Tuning a small helical binder against ARL2

A tryptophan sits on a beta strand of ADP-ribosylation factor-like protein 2 (ARL2), forming a hydrophobic patch with a nearby phenylalanine and tyrosine. Our starting design, a 69-residue minibinder with two helices, reaches from this patch to the target's N-terminal helix. Every structure here is computed, and every effect is a model's assessment of the interface rather than a measurement.

Target sequence: MGLLTILKKMKQKERELRLLMLGLDNAGKTTILKKFNGEDIDTISPTLGFNIKTLEHRGFKLNIWDVGGQKSLRSYWRNYFESTDGLIWVVDSADRQRMDCQRELQSLLVEERLAGATLLIFANKQDLPGALSSNAIREALELDSIRSHHWCIQGCSAVTGENLLPGIDWLLDDISSRIFTAD

Starting binder: GEERERLARAIVEAYARLYRLRDEMRRARYRIEREGESPENVRRAEYLFERYVATEARIKALIRELQAL

Each design adds mutations to the template, the best binder so far. Mutations always refer to the binder.

The first design is A8F+R22H+E37V. Binder A8 rests on target P46, and binder E37 on target L3. Binder R22 lies against target K13 and E14, hydrogen bonds to the backbone of E16 and S83, and forms a salt bridge with D85. Per the model, the trio probably impairs recognition severely. F8 reaches target T43, L48, G49 and F50, and V37 stays on L3, while H22 keeps some backbone bonding but loses D85. That lost bridge is a plausible cause, though it is not isolated.

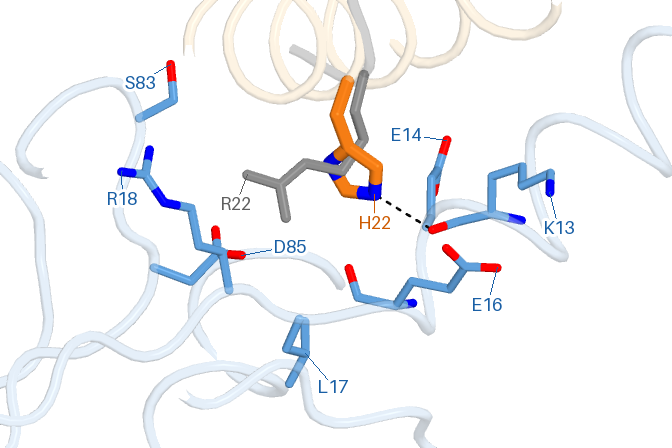
R22H near target K13, E16 and D85, with the old side chain gray, the new one orange and target residues blue. Here and below, any dashes link polar atoms that lie close in one sampled model; some don't hold up in repeat predictions, and the text doesn't count them.

R22D changes only that arginine, reversing the charge facing target D85. Relative to the template, it is predicted to make a far poorer binder. The model cannot place this variant reliably, so there are no new contacts to read. A short acid is likely unwelcome among the target's E14, E16 and D85.

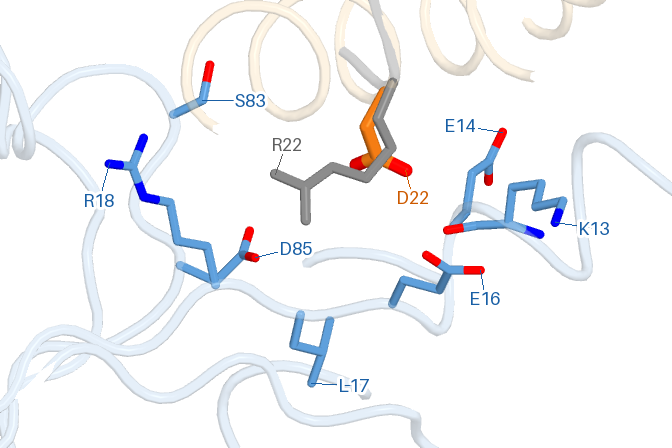
R22D, laid onto the template's pose, near target E14, E16 and D85.

Next comes R9V+A16D+R22N+R34H, all in the first helix. Besides replacing R22, it changes R9 and A16, which graze target Y76 and R18 respectively, and R34, which has no stable partner. The expected effect on affinity is detrimental. V9 and H34 make no lasting contact, D16 forms a salt bridge with target R18, and N22 bonds to the target backbone but misses D85. Losing the arginine's reach and charge again seems the likeliest explanation.

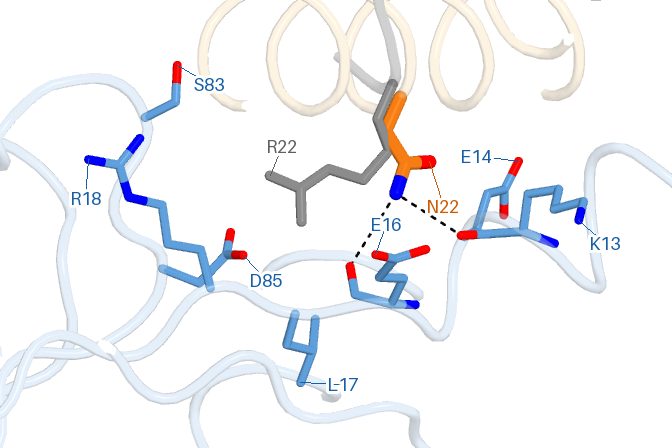
R22N beside target K13, E16 and D85.

I11V trims a first-helix isoleucine that leans on target I44. The modelled complex binds about as tightly as the template. V11 has no consistent target contact, which suggests that this bit of packing contributes little.

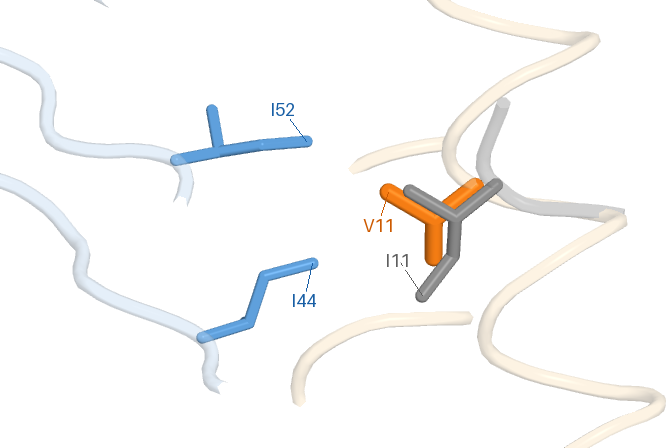
I11V with target I44 and I52.

In A8S+R29Y+Y30A, the outgoing A8 touches target P46, R29 lies along target L7 and K11 while pairing with E14, and Y30 rests on target D183. The model suggests that recognition suffers badly. S8 adds a hydrogen bond to the P46 backbone, Y29 keeps the packing but loses the salt bridge, and A30 lets go of D183. Either loss could matter, and the serine cannot be cleared.

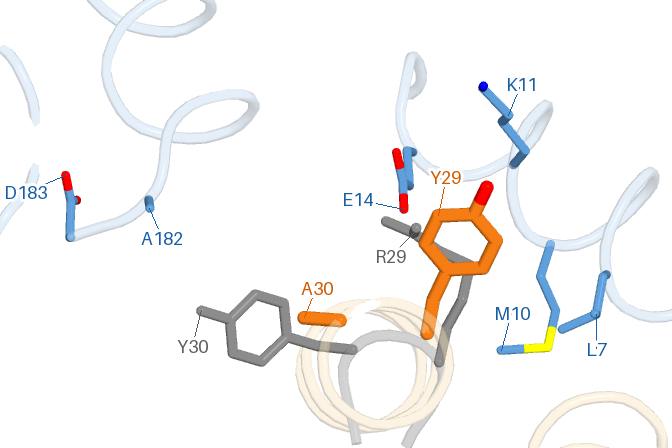
R29Y and Y30A among target L7, K11, E14 and D183.

I11W puts a much larger side chain in place of the isoleucine on target I44. The prediction is a binder equivalent to the template. W11 spreads over target I41, I44, I52 and W65, the patch's tryptophan, while binder V12 trades target F50 for L48. More hydrophobic contact here apparently brings no net gain.

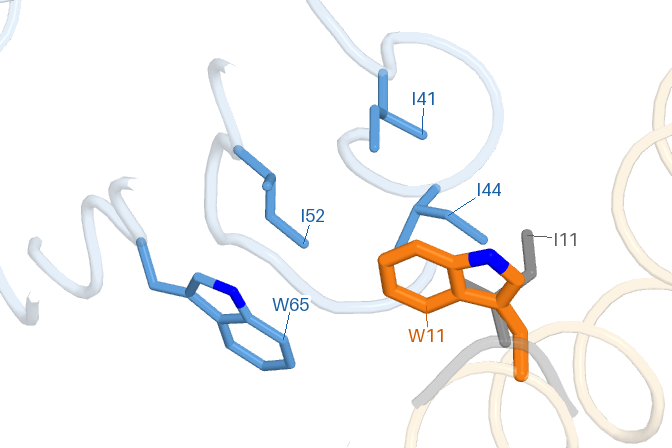
I11W with target I41, I44, I52 and W65.

A16N replaces the first-helix alanine that just brushes target R18. Its computed effect on affinity is beneficial, and it becomes the template. N16 hydrogen bonds to R18, and binder R4 picks up the backbone of target S45 and P46. A longer, polar side chain probably gives R18 a partner that alanine cannot. Aspartate also reached R18 earlier, but its companion mutations may have masked any benefit.

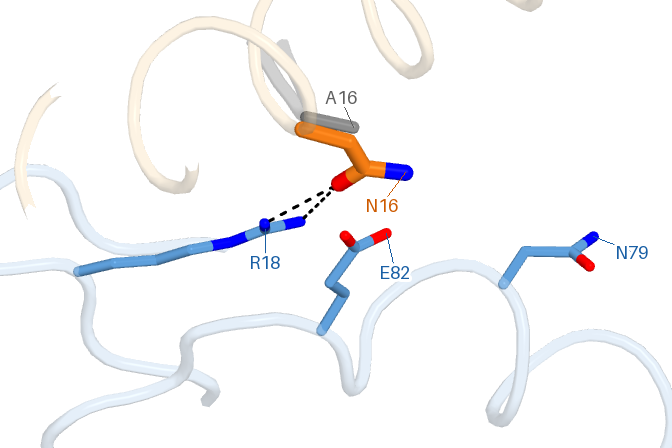
A16N near target R18, N79 and E82.

Y15V+N16A+R29L+E56Q involves both helices. Binder Y15 sits on target I52 and W65, N16 bonds to target R18, and R29 and E56 form salt bridges with target E14 and K13 respectively. This variant is predicted to bind far less tightly than the template. V15 retains only W65, L29 lies on target M10 and K11, and the hydrogen bond and salt bridges disappear. The damage may well be cumulative.

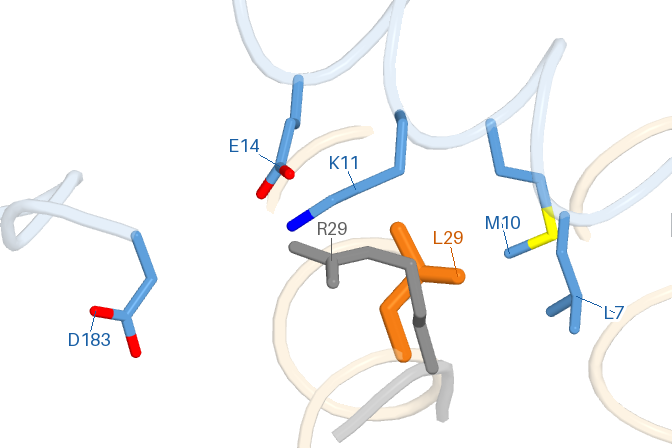
R29L beside target M10, K11 and E14.

A8G removes the methyl group resting on target P46. According to the model, recognition probably stays intact. G8 only skims target T43, L48 and F50, while binder Y19 and R26 gain hydrogen bonds to target W65 and E14 respectively. The P46 contact looks dispensable, but the template is unchanged.

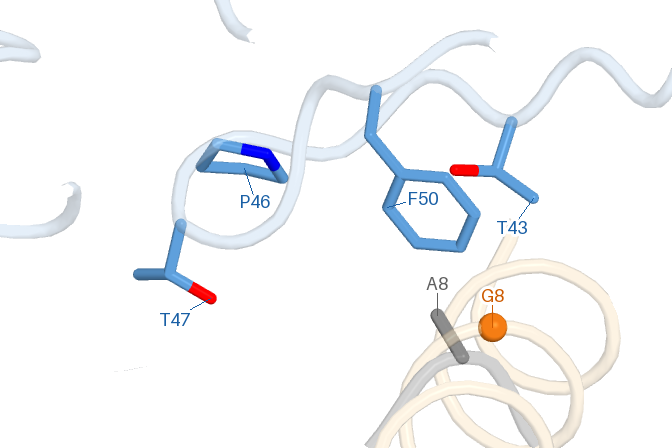
A8G with target T43, P46 and F50.

Q67R changes a glutamine at the end of the second helix that scarcely reaches target I44. The result is expected to be as good a binder as the template, which stays. R67 hydrogen bonds to the backbone of target D40, and binder E5 gains contacts around target S45 as R4 loses them. These exchanges may simply cancel.

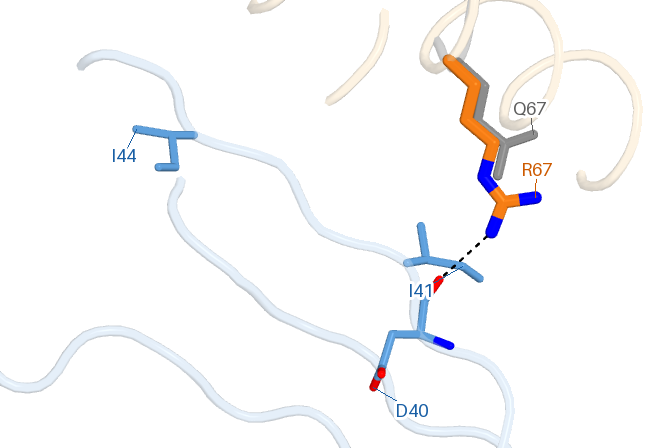
Q67R near target D40, I41 and I44.

I11L reshapes a residue that, in this template, only grazes target I52. No effect on affinity is expected. L11 lightly touches target I44, P46 and I52, in keeping with a position that tolerates hydrophobic side chains of several sizes.

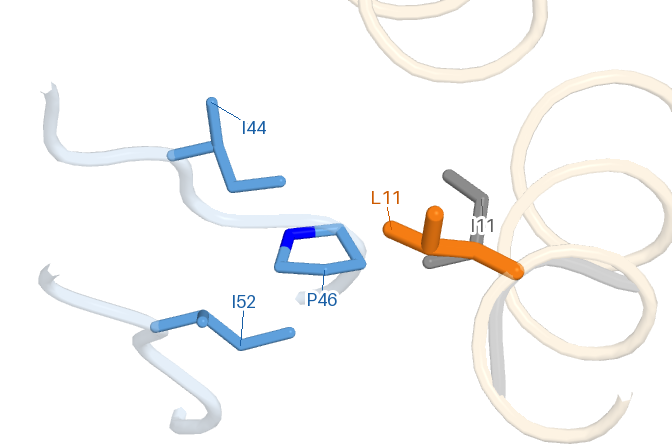
I11L with target I44, P46 and I52.

F49L+V53E+I63K alters the second helix, where F49 covers target M1, I6, K9 and M10, V53 has no regular partner, and I63 meets target I44. The modelled complex binds more tightly, so all three mutations join the template. L49 keeps I6, K9 and M10, E53 forms a salt bridge with K9, and K63 settles on target I41. The new charge pair on the target's lysine-rich helix is an appealing explanation, but no design tests it alone.

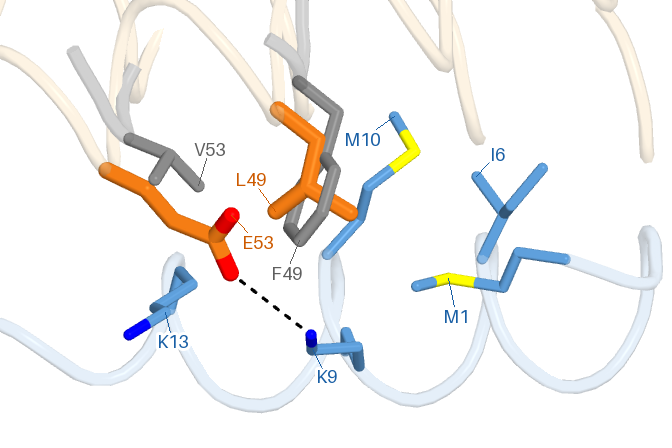
F49L and V53E against target I6, K9 and M10.

L18M swaps a first-helix leucine in glancing contact with target E16. Per the model, it probably leaves recognition as it was. M18 lies more fully against E16, while binder L49 slips off target M10. A nonpolar side chain presumably has little to gain from a glutamate.

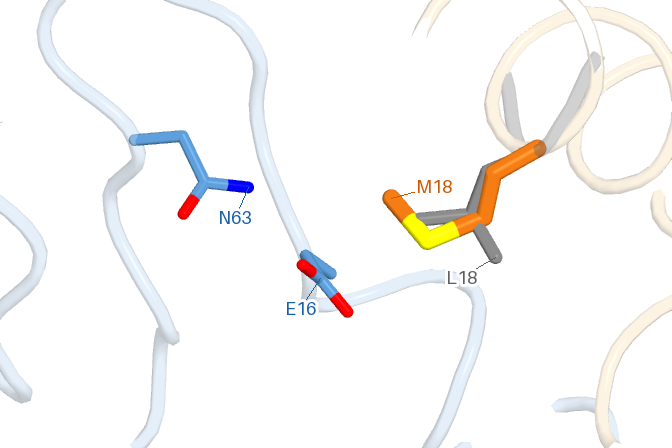
L18M near target E16 and N63.

A8G+R27P+E37A+Q67R spans the binder. By now A8 sits on target T43, L48 and F50, R27 has no steady partner, the loop residue E37 touches target L3, and Q67 rests on target I41. The combination is predicted to make a better binder and becomes the template. R67 forms a salt bridge with target E39, A37 hardly reaches L3, and G8 and P27 hold no contact. The bridge may help, yet A8G and Q67R were each neutral on the previous template, and proline usually strains a helix. The contacts do not fully explain this gain.

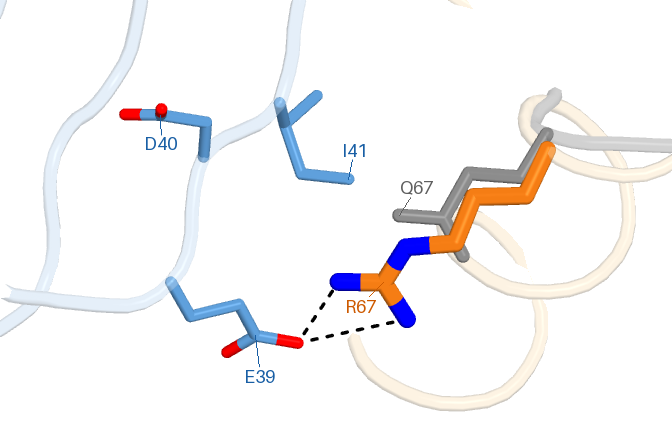
Q67R beside target E39, D40 and I41.

V42F enlarges a second-helix valine that skims target L3 and I6. The computed affinity is essentially unchanged. F42 nestles against both residues, but binder I32 loses L3, so the ring may largely be replacing existing packing.

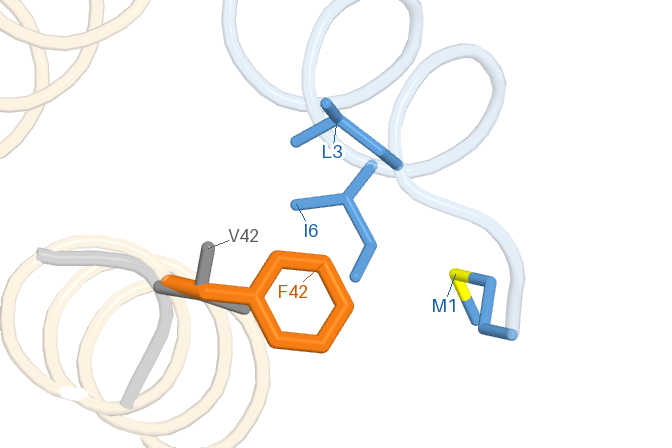
V42F with target M1, L3 and I6.

In I11F+Y52D+R67K, the outgoing I11 brushes target I52, binder Y52 lies on target K13 and hydrogen bonds to E16, and R67 pairs with target E39. The variant is predicted to bind less tightly than the template. F11 contacts target I44, F50 and I52, and D52 forms a salt bridge with K13, but K67 loses E39. Binder R22 also gives up its links to target E14, E16 and D85. That indirect disruption could be the cost, although the three mutations cannot be separated.

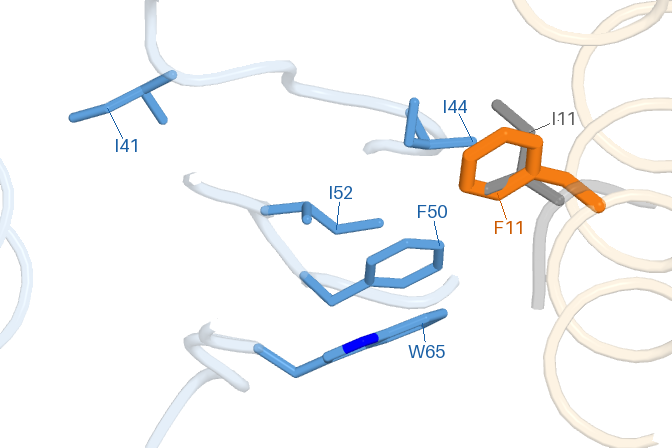
I11F among target I44, F50 and I52.

Y19F removes the hydroxyl from a first-helix tyrosine that lies on target L17, R18 and S83 and hydrogen bonds to N63. The model indicates that recognition is probably preserved. F19 keeps the packing and adds target E16, while binder Y15 takes over bonding to N63. The hydroxyl seems replaceable, and the template stands.

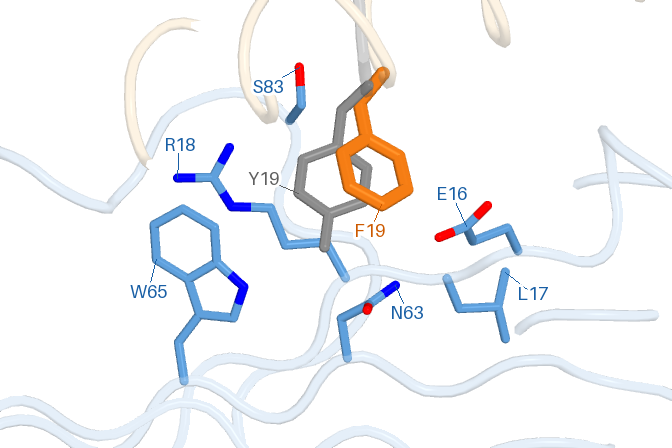
Y19F near target L17, R18, N63 and S83.

The best design overall is A8G+A16N+R27P+E37A+F49L+V53E+I63K+Q67R. It is predicted to bind far better than the starting design, with a confidently modelled interface.

Final binder: GEERERLGRAIVEAYNRLYRLRDEMRPARYRIEREGASPENVRRAEYLLERYEATEARIKALKRELRAL

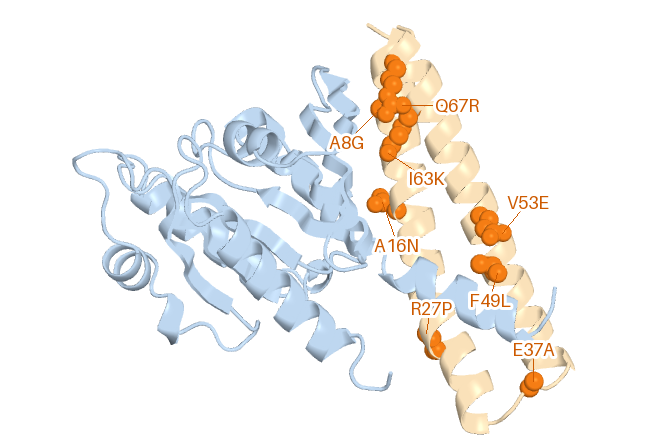
The final complex, with the target pale blue, the binder pale orange and side chains that differ from the start as orange spheres.

The predictions favor a binder that matches ARL2's charged residues. The clearest case is arginine at binder position 22, reaching target D85 and the E16 backbone. Asparagine at 16, facing target R18, is the only mutation that helps on its own. With support only from combined mutations, the predictions also favor binder R29 opposite target E14, E53 opposite target K9, Y52 and E56 around target K13, and R67 near target E39.

Packing completes the interface. In the best design, binder V12 and Y15 cover the patch around target W65, and an aromatic ring at 19 lies over target L17 and R18. Binder M25, I32 and L49 line the target's N-terminal helix. Extra bulk at binder positions 11 and 42 brings no predicted benefit, and position 8 can be as small as glycine. Above all, the predictions argue against replacing R22, especially with an acid, and against combinations that strip away the salt bridges made by R22 or R29, even when they add contacts elsewhere.